The target is NADH-quinone oxidoreductase subunit C.

Target sequence: MALTNEIIREKLIEKFGEELTSWEEPYGMLSFSSDKNLNLKVLQFLYDESTLQFRFLTDLCAVHYPDNAGKELAVVYHLHNLKENIRLRYKIYTPISKPDVFSATALYSAANWMERETYDFFGVNFVGHPNLKRILNIDEMEYFPLRKEYPLEDQKRTDKDNEMFGREGRTPAFVT

Starting binder sequence: SIEFLINTLNQLVDDLNGLLAKSKRYYRMATAKGDKEAAAELKGFIANLKSQIEITKAAIAILEKLLAQ

Structure prediction before any mutation:
Amino acid sequence: MALTNEIIREKLIEKFGEELTSWEEPYGMLSFSSDKNLNLKVLQFLYDESTLQFRFLTDLCAVHYPDNAGKELAVVYHLHNLKENIRLRYKIYTPISKPDVFSATALYSAANWMERETYDFFGVNFVGHPNLKRILNIDEMEYFPLRKEYPLEDQKRTDKDNEMFGREGRTPAFVT
Amino acid sequence: SIEFLINTLNQLVDDLNGLLAKSKRYYRMATAKGDKEAAAELKGFIANLKSQIEITKAAIAILEKLLAQ
């Protein structure tokens, strides 16, 4: 039996219940959210559960919603089960005033560099990251250029590896 | 089917090429900043990605020959 969005959703609800929210299927890709402190448990389950095994992290990025008080920064994980060729989007939110999020580097080696990029541009602090330093902007930069509090003109004059703004929901070719 | 397998492996190549291009960009920036530890780790990560791409493309080529008979 092929893995389907309904099976994925049922397995996730069986494990986590109402802690998972905001279920959507934009263009056929299952998407959901949880409290930020659940992120490693959700990711670990998706990685390990025998019928799920989402072992490929294709993208990790952030979005800034200045008007979403207490949840101004989203961290978005795009995952791929290659065997079943099915993709999944998982989101968490953090206050911009305390932007601490548990690092996914223990599960996904690709998370290392994507979390550094996300920190560099948005200021998300990935707790447990082995070496969370700026990689694209200079170390002395006093601001986070893709937060909407900063002038966009100065941000455009820094390094421009922001192809992660690409198409919604699917980014493996332009995660570069 | 052989066609399904080829399509799945082509999707994997696309995913791996995306990661490779991003990793090469990170490597250049780490080198420019003098972050030797990050550059060395990225070099190993890039080498692994290149190897996976080569193996996957070789598998696709074999499957394409089988499909053509």

All structures and binding outcomes here are computed predictions from a model's assessment of the interface, not measurements.

The first variant combines Asp14Leu and Lys33Leu, and its predicted binding is weaker than the starting design's. Binder Lys33, in the first helix, ordinarily forms a salt bridge with target Asp139 and a hydrogen bond to the backbone of target Arg134, while binder Asp14 has no stable partner. Leucine can make neither bond, a plausible cause, but the variant cannot be placed reliably on the target and the mutations are not separated.

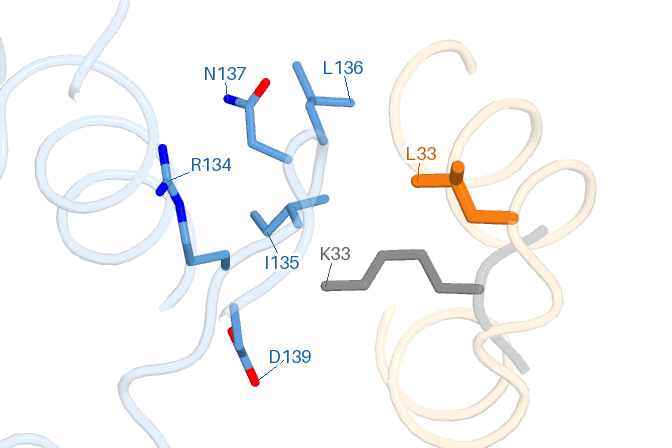
Lys33Leu is shown near target Arg134 and Asp139, with the old side chain gray, the new one orange and target residues blue. Dashes in these pictures mark polar contacts in a single prediction; some don't hold up in repeat predictions, and the text doesn't count them.

With Gln11Ser, predicted affinity increases greatly, and this variant becomes the working design. The glutamine, in the binder's first helix, only grazes target His80, Asn85 and Arg87, whereas serine hydrogen-bonds to Asn85. The binder repositions, bringing its Lys22 against target Asp59 and its Lys33 against target Leu136, while its Asp35 gives up a salt bridge to target Arg116. The shorter side chain may let the helix seat better.

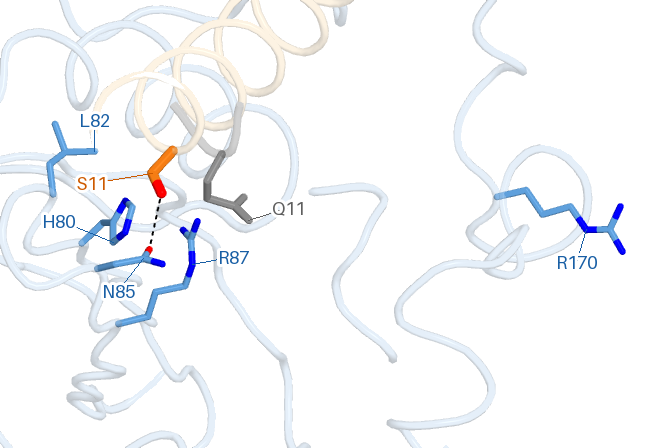
Gln11Ser is shown with target His80, Asn85 and Arg87.

Ala38Asp, in the second helix, scores above the working design and is kept. Like alanine, aspartate rests against target Trp113, but it adds salt bridges to target Arg116 and Lys133. A negative charge appears to suit this basic patch.

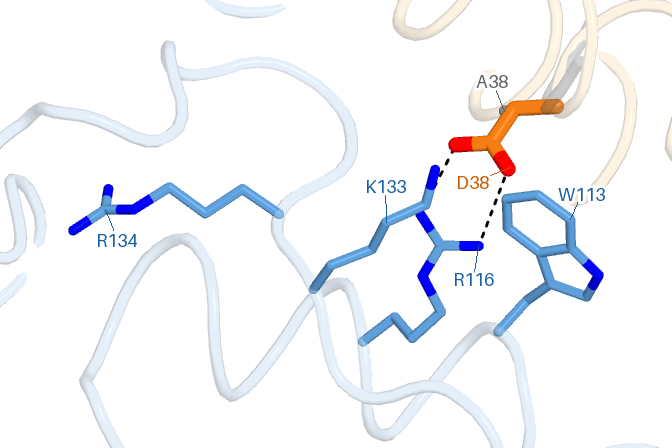
Ala38Asp is shown with target Trp113, Arg116 and Lys133.

Pairing Ala32Phe with Glu41Ala decreases predicted affinity. Binder Ala32 brushes target Leu136, and the larger phenylalanine finds no lasting contact. Binder position 41 still touches target Trp113 as alanine. Elsewhere some packing is gained and some lost, and binder Arg25 loses its salt bridge to target Glu117. Neither mutation can be blamed alone.

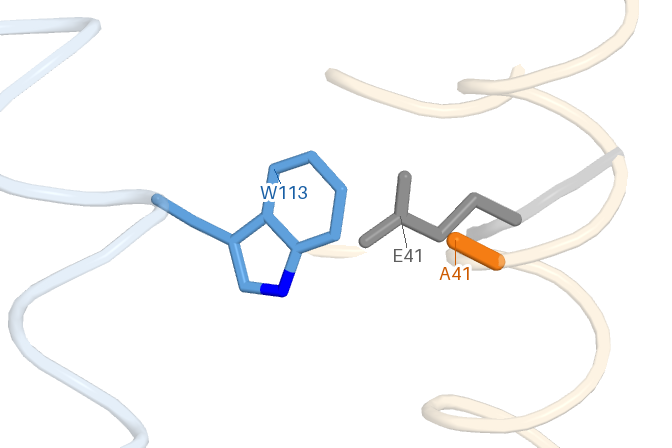
Glu41Ala is shown beside target Trp113.

The variant carrying Tyr26Trp and Phe45Ile has stronger predicted binding, and both mutations enter the working design. In the first helix, binder Trp26 retains tyrosine's contacts with target Trp113, Met114, Glu117 and Ile135, including the hydrogen bond to Glu117. Its larger ring may cover this surface more fully. Binder Ile45 skims target Trp113, where phenylalanine had no stable contact. The pose also moves, setting binder Phe4 against target Glu84 and Asn85, and binder Thr8 against Asn85. The gain belongs to the pair.

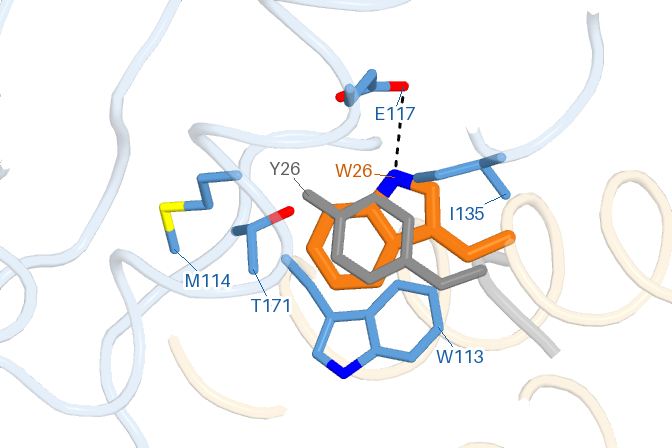
Tyr26Trp is shown with target Trp113, Met114, Glu117 and Ile135.

Ala30Ser leaves predicted binding essentially unchanged and is not adopted. This first-helix alanine lightly touches target Ile135, and serine adds only a glancing contact with target Trp113. Its hydroxyl gains no hydrogen bond to the target.

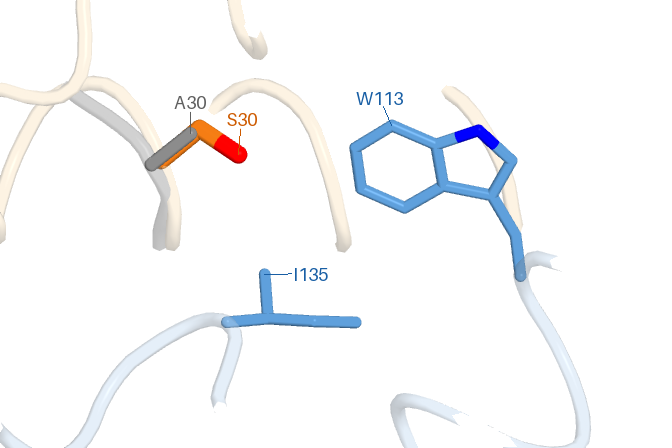
Ala30Ser is shown with target Trp113 and Ile135.

Trp26Arg scores far below the working design. Arginine still lies against target Trp113 and forms a salt bridge with target Glu117, but it loses target Met114 and Ile135. Binder Phe4 also leaves target Asn85. The charge pair apparently cannot replace a broad aromatic ring on this largely nonpolar surface.

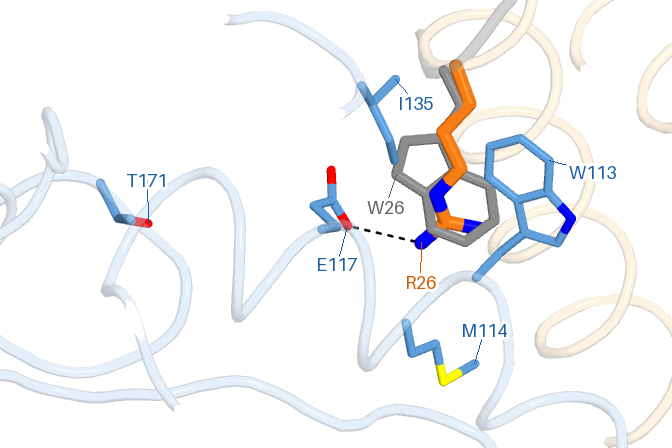
Trp26Arg is shown with target Trp113, Met114, Glu117 and Ile135.

For Asp14Asn, predicted affinity holds about level, so the working design stands. By now binder Asp14 forms a salt bridge with target Arg167, while the neutral asparagine has no stable partner. That bridge seems to contribute little, as is common for charge pairs exposed to water.

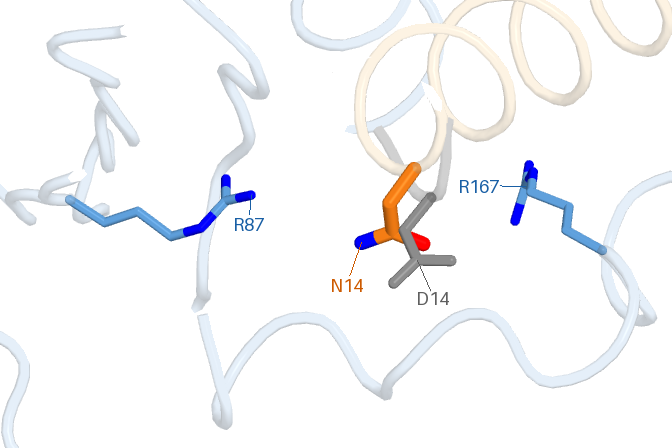
Asp14Asn is shown with target Arg87 and Arg167.

When Ala21Leu and Asp38Val are combined, predicted binding is much weaker. Binder position 21 makes no persistent target contact in either form. Binder Val38 stays against target Trp113 but cannot bridge to target Arg116 and Lys133. As the pose changes, binder Asp35 loses its salt bridge to Lys133, and binder Glu41 its hydrogen bond to Trp113. The lost charge is the likelier cause, although this variant does not isolate it.

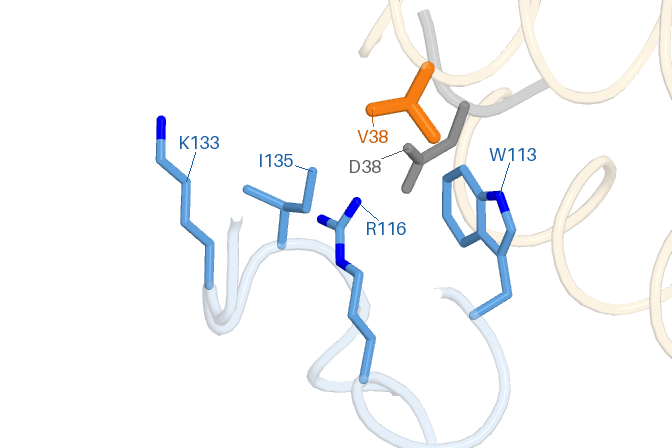
Asp38Val is shown with target Trp113, Arg116 and Lys133.

Ile45Glu with Gln52Glu scores about the same as the working design and is set aside. Neither second-helix glutamate engages the target, and the faint contact of binder Ile45 with target Trp113 disappears. The binder shifts, detaching its Phe4 from target Glu84 and Asn85 and its Thr8 from Asn85, which suggests that these contacts are dispensable.

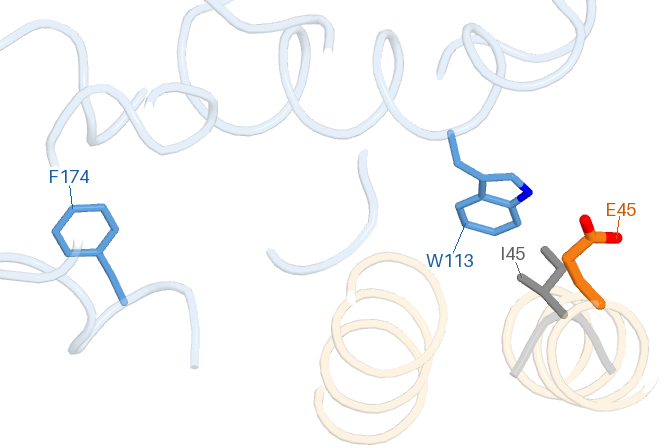
Ile45Glu is shown with target Trp113 and Phe174.

Together, Asp38Lys and Glu41Asp decrease predicted affinity sharply. In the working design, binder Asp38 pairs with target Arg116 and Lys133, and binder Glu41 hydrogen-bonds to target Trp113. Lysine would bring like charges together, and the shorter aspartate might not reach the tryptophan. These remain chemical inferences, since the variant has no dependable modelled pose.

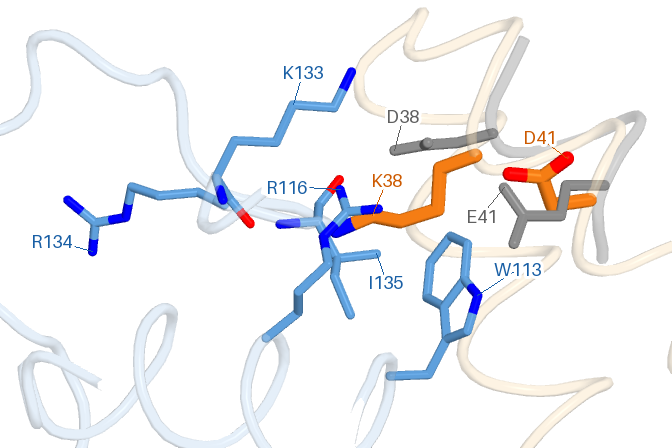
Asp38Lys and Glu41Asp are laid onto the earlier design's pose, beside target Trp113, Arg116 and Lys133.

Asn7Asp plus Gly44Ala makes no appreciable difference to predicted binding, and neither is retained. Binder position 7 just reaches target Asn85 as either amide or acid, and binder position 44 has no regular target contact with or without the methyl group.

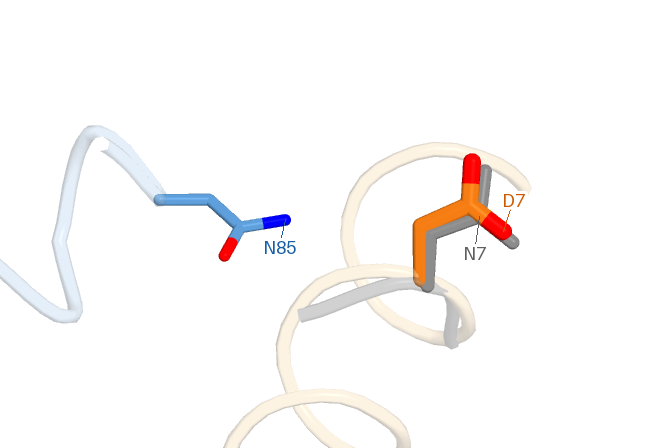
Asn7Asp is shown beside target Asn85.

Combined instead with Lys65Glu, Asn7Asp again scores level with the working design, which stays as it is. The marginal contact with target Asn85 persists, and the charge reversal falls at a second-helix position that engages the target in neither form.

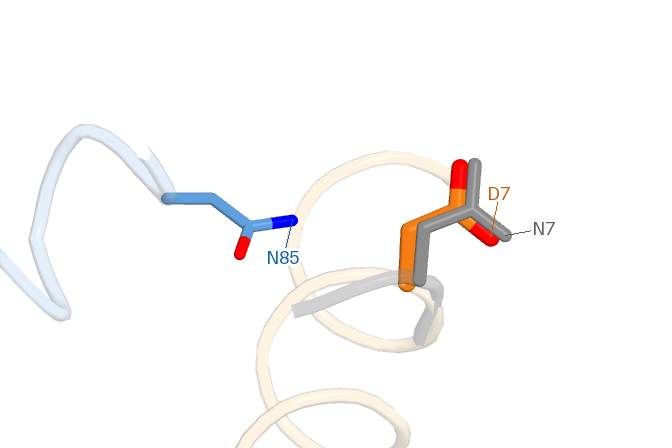
Asn7Asp in this variant is shown with target Asn85.

Gln52Glu alone leaves predicted affinity about where it was and is not carried forward. Neither side chain holds a contact with the target, so the added charge presumably has little to act on.

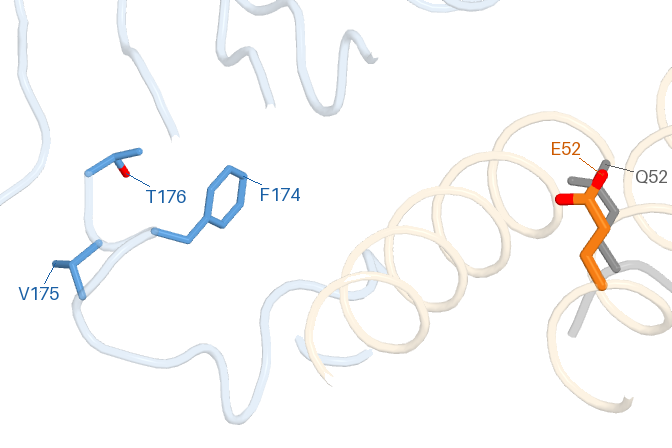
Gln52Glu is shown with target Phe174, Val175 and Thr176.

Asp38Tyr gives far weaker predicted binding. Tyrosine leans on target Trp113 and Arg116 and hydrogen-bonds to target Asn131, but aspartate's salt bridges to target Arg116 and Lys133 are gone. Along with the alanine, valine and lysine results, this single mutation suggests that the site favors a compact negative side chain over extra bulk.

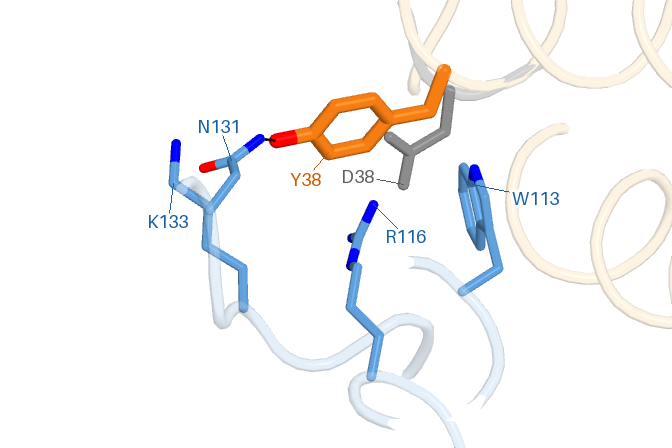
Asp38Tyr is shown with target Trp113, Arg116, Asn131 and Lys133.

Asp15Leu, in the first helix, scores below the working design. Leucine preserves the packing against target Phe56 and Thr58 but forfeits the hydrogen bond to target His80 and the salt bridge with target Arg87. The binder also moves, and its Phe4 and Thr8 lose contacts around target Asn85. Because those same losses were tolerated earlier, the missing polar bonds are the more probable explanation.

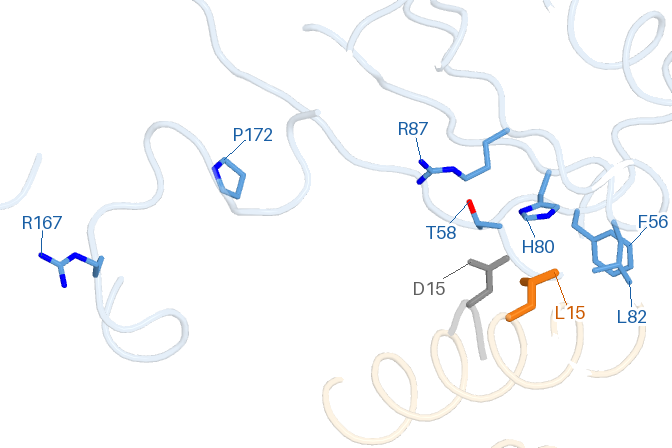
Asp15Leu is shown with target Phe56, Thr58, His80 and Arg87.

The best design of the series carries Gln11Ser, Tyr26Trp, Ala38Asp and Phe45Ile. Its predicted binding is far stronger than the starting design's, and its interface is modelled with confidence.

Final binder sequence: SIEFLINTLNSLVDDLNGLLAKSKRWYRMATAKGDKEDAAELKGIIANLKSQIEITKAAIAILEKLLAQ

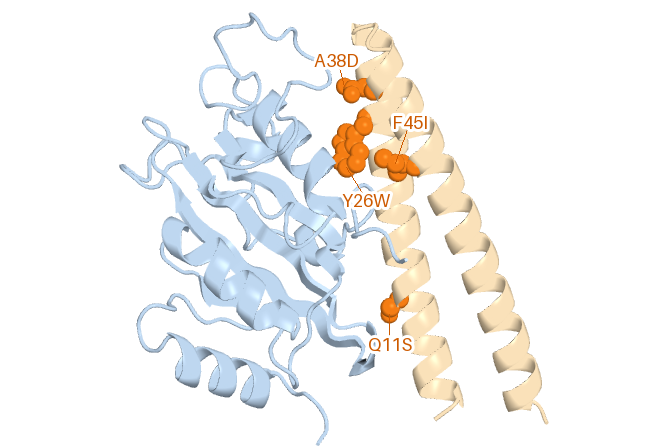
The whole final complex is shown with the target pale blue, the binder pale orange and the side chains that differ from the start as orange spheres.

Against this target, the predictions favor a small hydrogen-bonding residue at binder position 11, facing target Asn85, and an acid at position 15, facing target His80 and Arg87. They favor a large aromatic residue at binder position 26, covering target Trp113, Met114 and Ile135 while hydrogen-bonding to target Glu117, and aspartate at binder position 38, pairing with target Arg116 and Lys133. Binder Lys33 and Glu41 seem worth keeping, though each was changed only alongside another mutation. Binder Leu12, Met29 and Leu42 supply nonpolar packing, and binder Lys22 and Arg25 supply salt bridges, but none of these was varied.

The predictions are largely indifferent to the mutations tried at binder positions 7, 30, 44, 52 and 65. They disfavor replacing the ring at 26 with arginine, exchanging the acid at 15 for leucine, and placing a neutral or positive side chain at 38.